The starting design is a nanobody that sits with all three CDRs against a helix and the adjoining loop of an Arc-like DNA binding domain-containing protein from Vibrio.

Target: MAIIVKDCPMEFYMTQRPPQINVRMPEDLKKNLHLAAKEHNISVNAEIVSRLSSSFIKETPIPVKLPNANEAKQKTIASRAFLHLNLMNRISNEVHRRSALGLFNAYICLREFELASDAEPVIETVIKPVISSLVDCGYTLPCDWSIEGFTIAWE

Starting nanobody: EVQLVESGGGLVQPGGSLRLSCAASGFSINDSYPIGWVRRAPGKGEELVAYIFVPINLTWYADSVKGRFTISADISKNTAYLQMNSLRVEDTAVYYCARLLFMGAKDINADYWGQGTLVTVSS

Here is the predicted structure of the unmutated complex.
């Protein structure tokens, strides 16, 4: 019985004729690829495919070690001190993204905080200071506040 | 029909205190509209004095009143309040309650206004 690793998609390329693309490259790179392929006793095509495939492996997630409960607790406590900075950074990134698209507003999603009411402590300690900072920086907030999020505008 | 009704204006000596009320009807002050106080002194333009965004109890004050005025709200009475302490002659104005369209806008942008209540601060 073969055990199939469901997160190993590269093995599936072997059943069909692969697609082609034409690539121009500098002469010295072409020579280096030929030399590397000769050293490895494989075709130049295989050498190129191997090197490109390897470049994408760096983006493969590594297993995350499960912390014990006390380690998780300590991380949570430490993280609470920086939630306002984390939210401000996320907002800054979203403003940049929306501005790059020529837009003048952004929706700030709060669903990650799992708020149950407008009386949650994180509203007082994180969300209010963030909103105050946005107002101080010249942003406006239209009338769409909810515990799930809010819009900011910069027209 | 949305209405805002101010009360609590009057004559008071310098250093005195006064509390203005803004009773809202036709909407909840716990909606996503800030409730603000705007004043107009004789011969002057409009000045946004304070606002409260009730859902998260976020308040803002103009520098001219910061530390002396306190805005608050009572959701059960659907009413906003402006507590004015250490009053000065320059606080003399007609005070309007307004439902603001935005937080943070420099211009006063409101869709509903009360009729105003006169506050006179004099000896």
């Amino acid at each position: 019985m073969a055990i199939i690793v469901k997160d190993c998609p590269m093995e599936f390329y072997m059943t069909q004729r692969p697609p082609q693309i034409n690539v121009r490259m500098p002469e010295d790179l072409k020579k280096n690829l030929h030399l590397a392929a000769k050293e490895h006793n494989i075709s130049v095509n295989a050498e190129i495919v191997s090197r490109l495939s390897s470049s994408f492996i760096k983006e493969t997630p590594i297993p995350v070690k499960l912390p014990n409960a006390n380690e998780a607790k300590q991380k949570t406590i430490a993280s609470r001190a920086f939630l306002h900075l984390n939210l401000m950074n996320r907002i800054s990134n979203e403003v940049h993204r929306r501005s790059a698209l020529g837009l003048f507003n952004a929706y700030i999603c709060l669903r990650e905080f799992e708020l149950a009411s407008d009386a949650e402590p994180v509203i007082e300690t994180v969300i209010k200071p963030v909103i105050s900072s946005l107002v101080d920086c010249g942003y406006t907030l239209p009338c769409d506040w909810s515990i799930e999020g809010f819009t900011i505008a910069w027209e | 029909e949305v209405q805002l009704v101010e009360s609590g204006g009057g004559l008071v000596q310098p250093g005195g205190s006064l509390r203005l009320s803004c009773a809202a009807s036709g909407f909840s002050i716990n909606d996503s509209y800030p409730i603000g106080w705007v004043r107009r002194a004789p011969g002057k333009g409009e000045e946004l004095v304070a606002y409260i965004f009730v859902p998260i109890n976020l308040t803002w004050y103009a520098d001219s009143v910061k530390g002396r005025f306190t805005i608050s709200a009572d959701i059960s009475k659907n009413t906003a309040y402006l507590q004015m302490n250490s009053l000065r002659v320059e606080d003399t104005a007609v005070y309007y309650c307004a439902r603001l369209l935005f937080m943070g806008a420099k211009d006063i942008n409101a869709d509903y206004w009360g009729q105003g209540t006169l506050v006179t601060v004099s000896s």

All structures and effects here come from computed predictions of the interface, and none is measured. Numbering is sequential along each chain, with no antibody scheme. Every residue mentioned from 123 upward is the target's, and the rest are the binder's.

In CDR1, S32 hydrogen-bonds to the backbone of target W145, and Y33 rests on C143. In CDR2, F53 meets W145, I56 lies against I123, K128 and W145, and L58 covers K128 and I131. The backbones of I56 and N57 also hydrogen-bond to K128. In CDR3, F102 leans on P142, while M103 contacts L141 and pairs with it backbone to backbone.

Trial 1 changes P to Y at position 34, M to H at position 103 and G to I at position 104. Predicted effect on affinity: strongly detrimental. P34 only grazes target C143, and G104 grazes V135, Y139 and T140. Bulkier replacements may not fit, and histidine may suit L141 less than methionine does, but the variant cannot be placed reliably and no single change can be blamed.

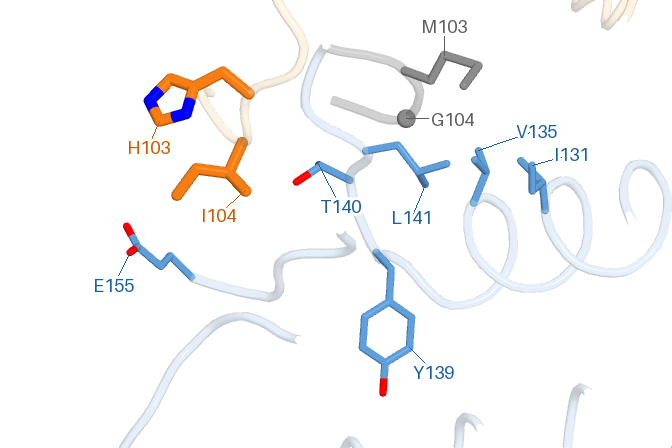
M to H at position 103 and G to I at position 104, overlaid on the earlier pose, with old side chains gray, new ones orange and target residues, including V135, T140 and L141, blue. These views use one predicted model apiece and draw its polar contacts as dashes; the discussion ignores those that don't recur across predictions.

Trial 2 changes L to F at position 58. What this does, basically, is boost predicted binding a great deal. The ring keeps leucine's contacts with target K128 and I131 and extends to S132, while F102 picks up T140. Covering more of the helix is the likely benefit. This becomes the running best.

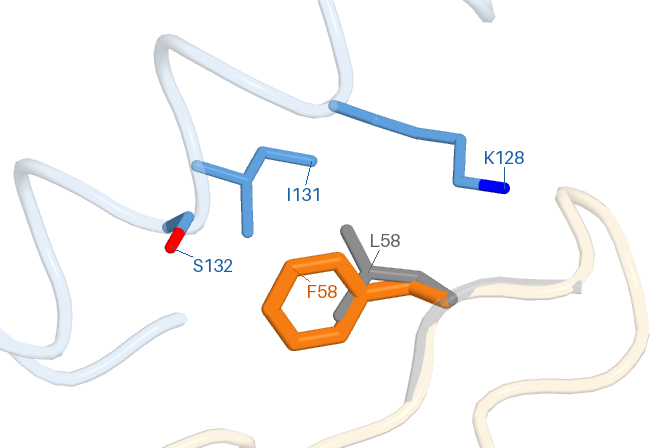
L to F at position 58 beside target K128, I131 and S132, with the old binder overlaid on the new pose.

Trial 3 combines S to I at position 32, Y to L at position 51 and M to N at position 103. Modelled on the target: probable severe impairment. In the running best, S32 touches C143, Y51 skims V135 and M103 lies against L141. Short, polar asparagine may be a poor partner for that leucine, though with three changes and no trustworthy pose, that is a guess.

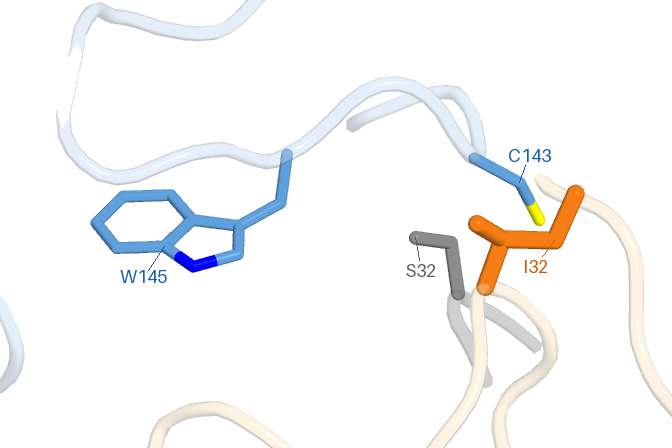
S to I at position 32, overlaid on the earlier pose near target C143 and W145.

Trial 4 changes Y to F at position 33. Effect on affinity: essentially none expected. Tyrosine rests on target C143, whereas phenylalanine finds no lasting contact, so that interaction seems to matter little. Y33 stays.

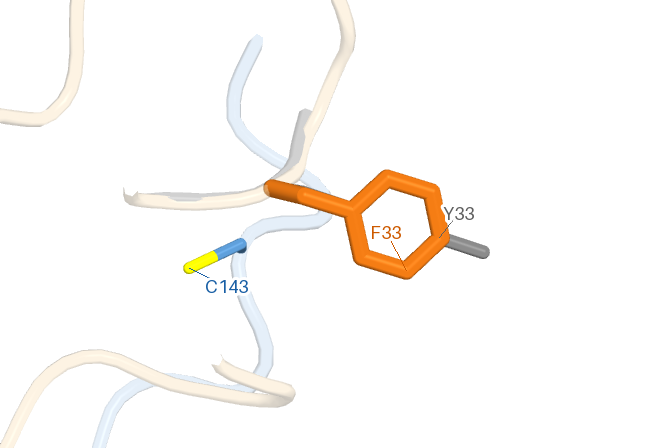
Y to F at position 33, with target C143.

Trial 5 changes I to E at position 56, which basically cuts predicted binding sharply. Isoleucine sits against target I123 and W145, and the variant has no dependable placement. Burying a charge beside those hydrophobic side chains is probably too costly.

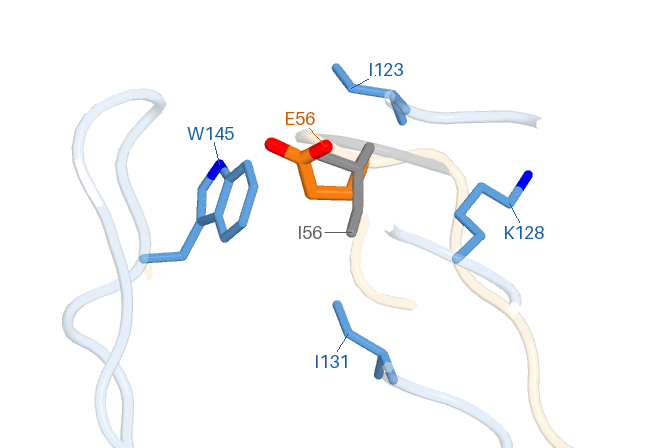
I to E at position 56, overlaid on the earlier pose among target I123, K128, I131 and W145.

Trial 6 changes F to L at position 53, F to T at position 102 and M to I at position 103. The prediction on this target: probable major impairment. L53 loses hold of W145, and T102 trades firm contact with T140 for glancing ones along L141 to C143. I103 preserves both interactions with L141, and S32 and P34 gain contacts with C143. Losing the ring at 53 is a plausible cause, but it isn't isolated here.

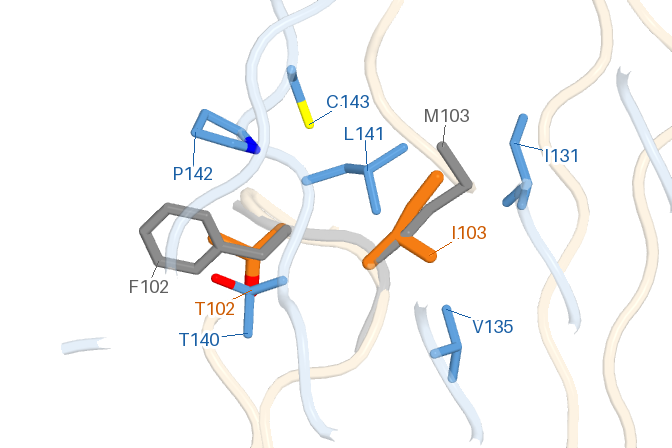
M to I at position 103 and F to T at position 102, near target T140, L141, P142 and C143.

Trial 7 changes P to A at position 34, F to T at position 102 and G to S at position 104. Expected effect on affinity: beneficial. T102 lies along target T140, L141 and P142, where phenylalanine held only T140, and S104 settles onto T140, which glycine merely brushed. A34, like proline, hardly reaches C143. That cysteine now meets F53 instead of S32 and Y33. A closer fit between CDR3 and the target loop may explain the gain, but the credit belongs to the set, and all three enter the running best.

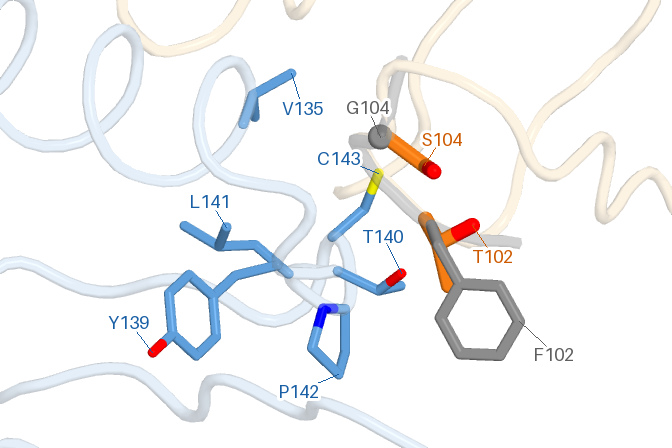
F to T at position 102 and G to S at position 104, with target V135 and Y139 through C143.

Trial 8 changes F to D at position 58, S to T at position 104 and A to D at position 105. What these do, basically, is reduce modelled binding drastically. F58 and A105 normally cover the target helix, including hydrophobic I131 and V135, while S104 touches T140. Carboxylates presumably suit that helix face badly, but there is no credible pose to check this against.

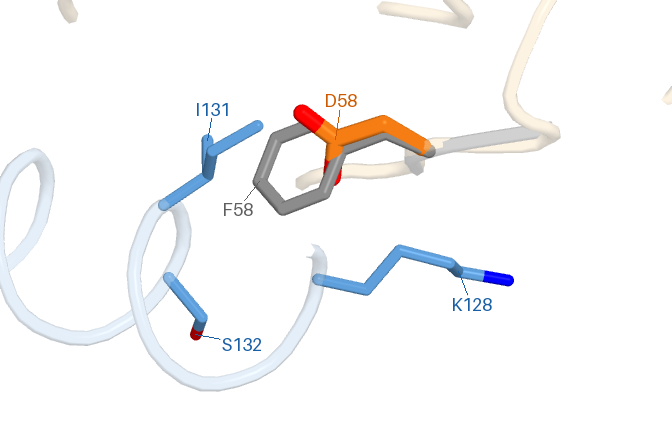
F to D at position 58, overlaid on the earlier pose beside target K128, I131 and S132.

Trial 9 changes T to I at position 102. Computed against the target: probable wash. Isoleucine keeps T140 but lets go of L141 and P142, which suggests that neither those contacts nor the hydroxyl is essential. T102 stays.

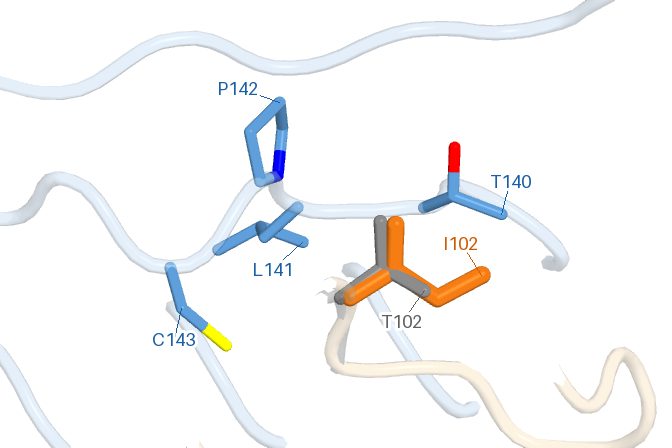
T to I at position 102, with target T140 through C143.

Trial 10 changes F to Q at position 58. Effect on affinity: little or none expected. Glutamine still lies against target K128 and I131, and it hydrogen-bonds to S132 and the K128 backbone, while M103 gains I131. Those bonds may compensate for the missing ring. F58 stays.

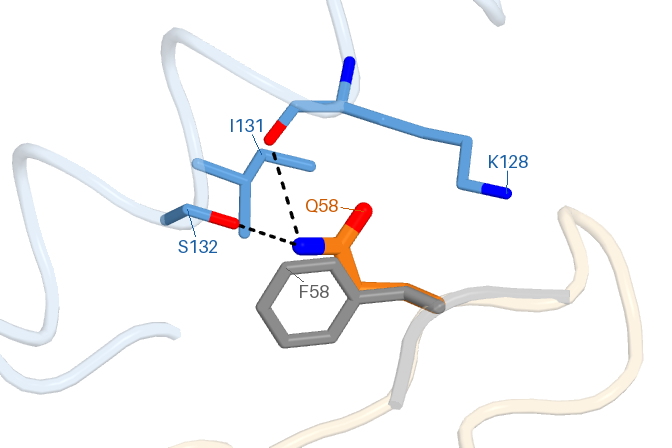
F to Q at position 58, with target K128, I131 and S132.

Trial 11 changes S to N at position 32, and basically this boosts predicted binding. By now serine only brushes target C143 and D144. Asparagine rests on C143 and hydrogen-bonds to the W145 backbone, apparently because its amide reaches farther. N32 joins the running best.

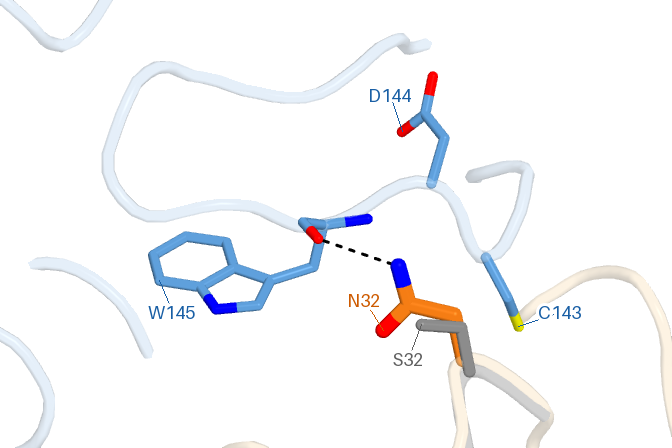
S to N at position 32, with target C143, D144 and W145.

Trial 12 changes F to W at position 58. On the target, the prediction is a probable wash. Tryptophan retains K128, I131 and S132, reaches V135 and hydrogen-bonds to S132. The contacts don't explain why this brings no gain, and F58 stays.

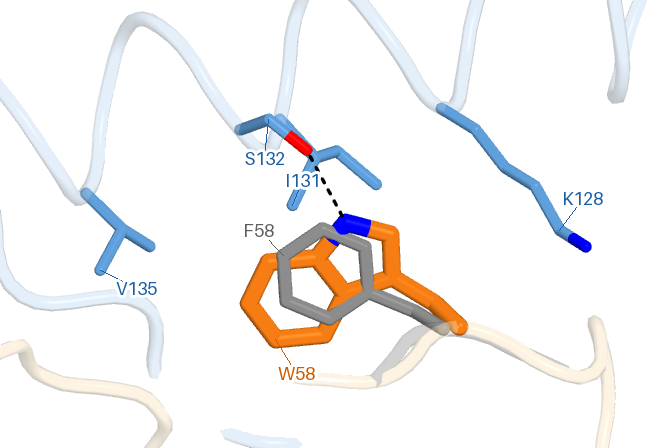
F to W at position 58, with target K128, I131, S132 and V135.

Trial 13 changes F to A at position 53. Predicted effect on affinity: detrimental. Alanine cannot maintain the ring's contacts with target C143 and W145. N32 also loses both residues and F58 loses K128, despite new contacts for T102 and M103. The ring probably helps seat its neighbors as well as itself.

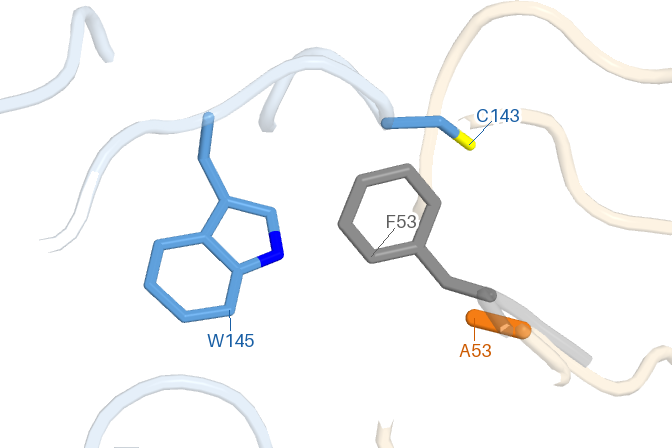
F to A at position 53, with target C143 and W145.

Trial 14 changes F to H at position 53. What that does, basically, is reduce expected binding. Histidine touches target C143 and hydrogen-bonds to its backbone, but misses W145. N32 swaps its usual contacts for a bond to D144, and F58 again loses K128. A smaller, polar ring seems a poor substitute beside tryptophan.

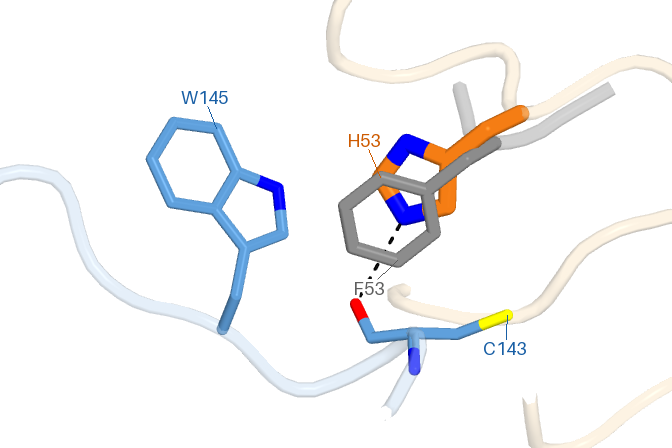
F to H at position 53, with target C143 and W145.

Trial 15 changes N to F at position 32. Modelled on the target: probable impairment. Phenylalanine covers C143 and D144, and S104 regains contact with T140, but the ring cannot replace the hydrogen bond to the W145 backbone. That bond appears to be worth more than added surface.

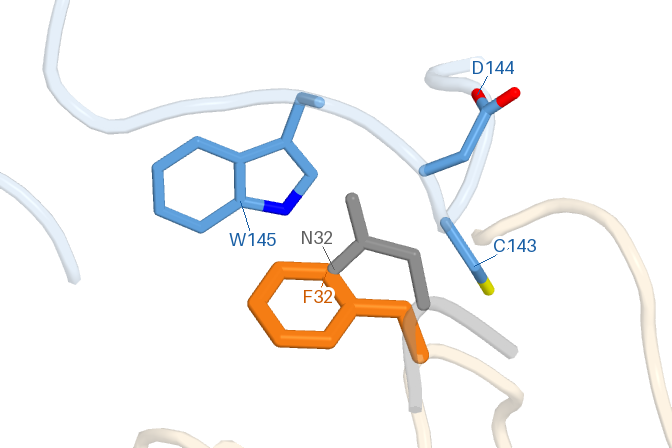
N to F at position 32, with target C143, D144 and W145.

Trial 16 changes I to F at position 56. Computed effect on affinity: detrimental. F56 keeps target I123 and W145, adds S146 and I147, and bonds to K128 through its own backbone. However, N32 loses C143 and W145, and T102 loses P142. The extra bulk may nudge the other CDRs out of place.

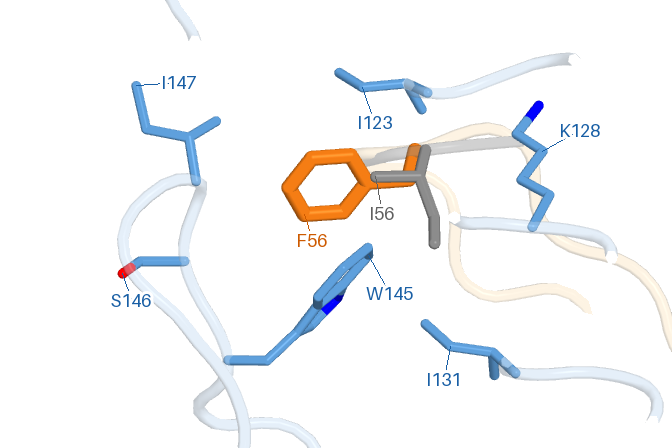
I to F at position 56, with target I123, K128, I131 and W145 through I147.

The best design overall comes from trial 11, and its predicted binding is far better than the start's. It carries S to N at position 32, P to A at position 34, L to F at position 58, F to T at position 102 and G to S at position 104, and its interface is modelled with confidence.

Final nanobody: EVQLVESGGGLVQPGGSLRLSCAASGFSINDNYAIGWVRRAPGKGEELVAYIFVPINFTWYADSVKGRFTISADISKNTAYLQMNSLRVEDTAVYYCARLLTMSAKDINADYWGQGTLVTVSS

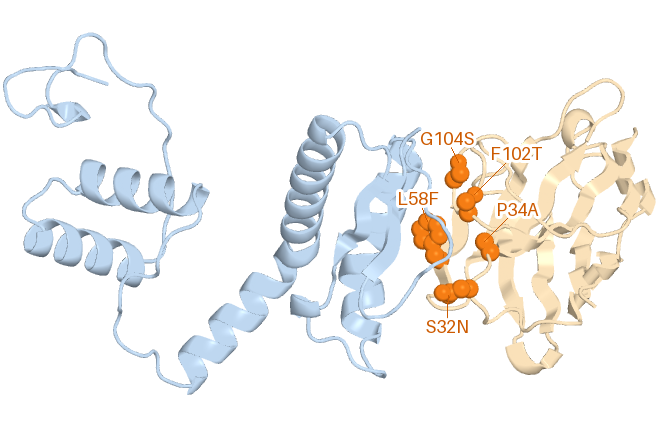
The whole final complex, target pale blue and binder pale orange, with side chains that differ from the start as orange spheres.

For this target, the predictions favor a hydrophobic CDR2 flanked by hydrogen bonds to the target loop's backbone. Position 53 does best with phenylalanine against C143 and W145, and position 56 with isoleucine against I123 and W145. Position 58 needs a side chain that spans K128, I131 and S132, which phenylalanine, glutamine and tryptophan do about equally well.

In CDR1, asparagine is favored at 32 for its bond to W145. In CDR3, the favored arrangement pairs the backbones of L101 and M103 with target C143 and L141, with threonine or isoleucine at 102 and a small A105 against V135. The predictions argue against a smaller or polar residue at 53, negative charge or extra bulk at 56, and phenylalanine at 32. Replacing M103 or putting aspartate at 58 and 105 also looks risky, although those changes appear only in combinations.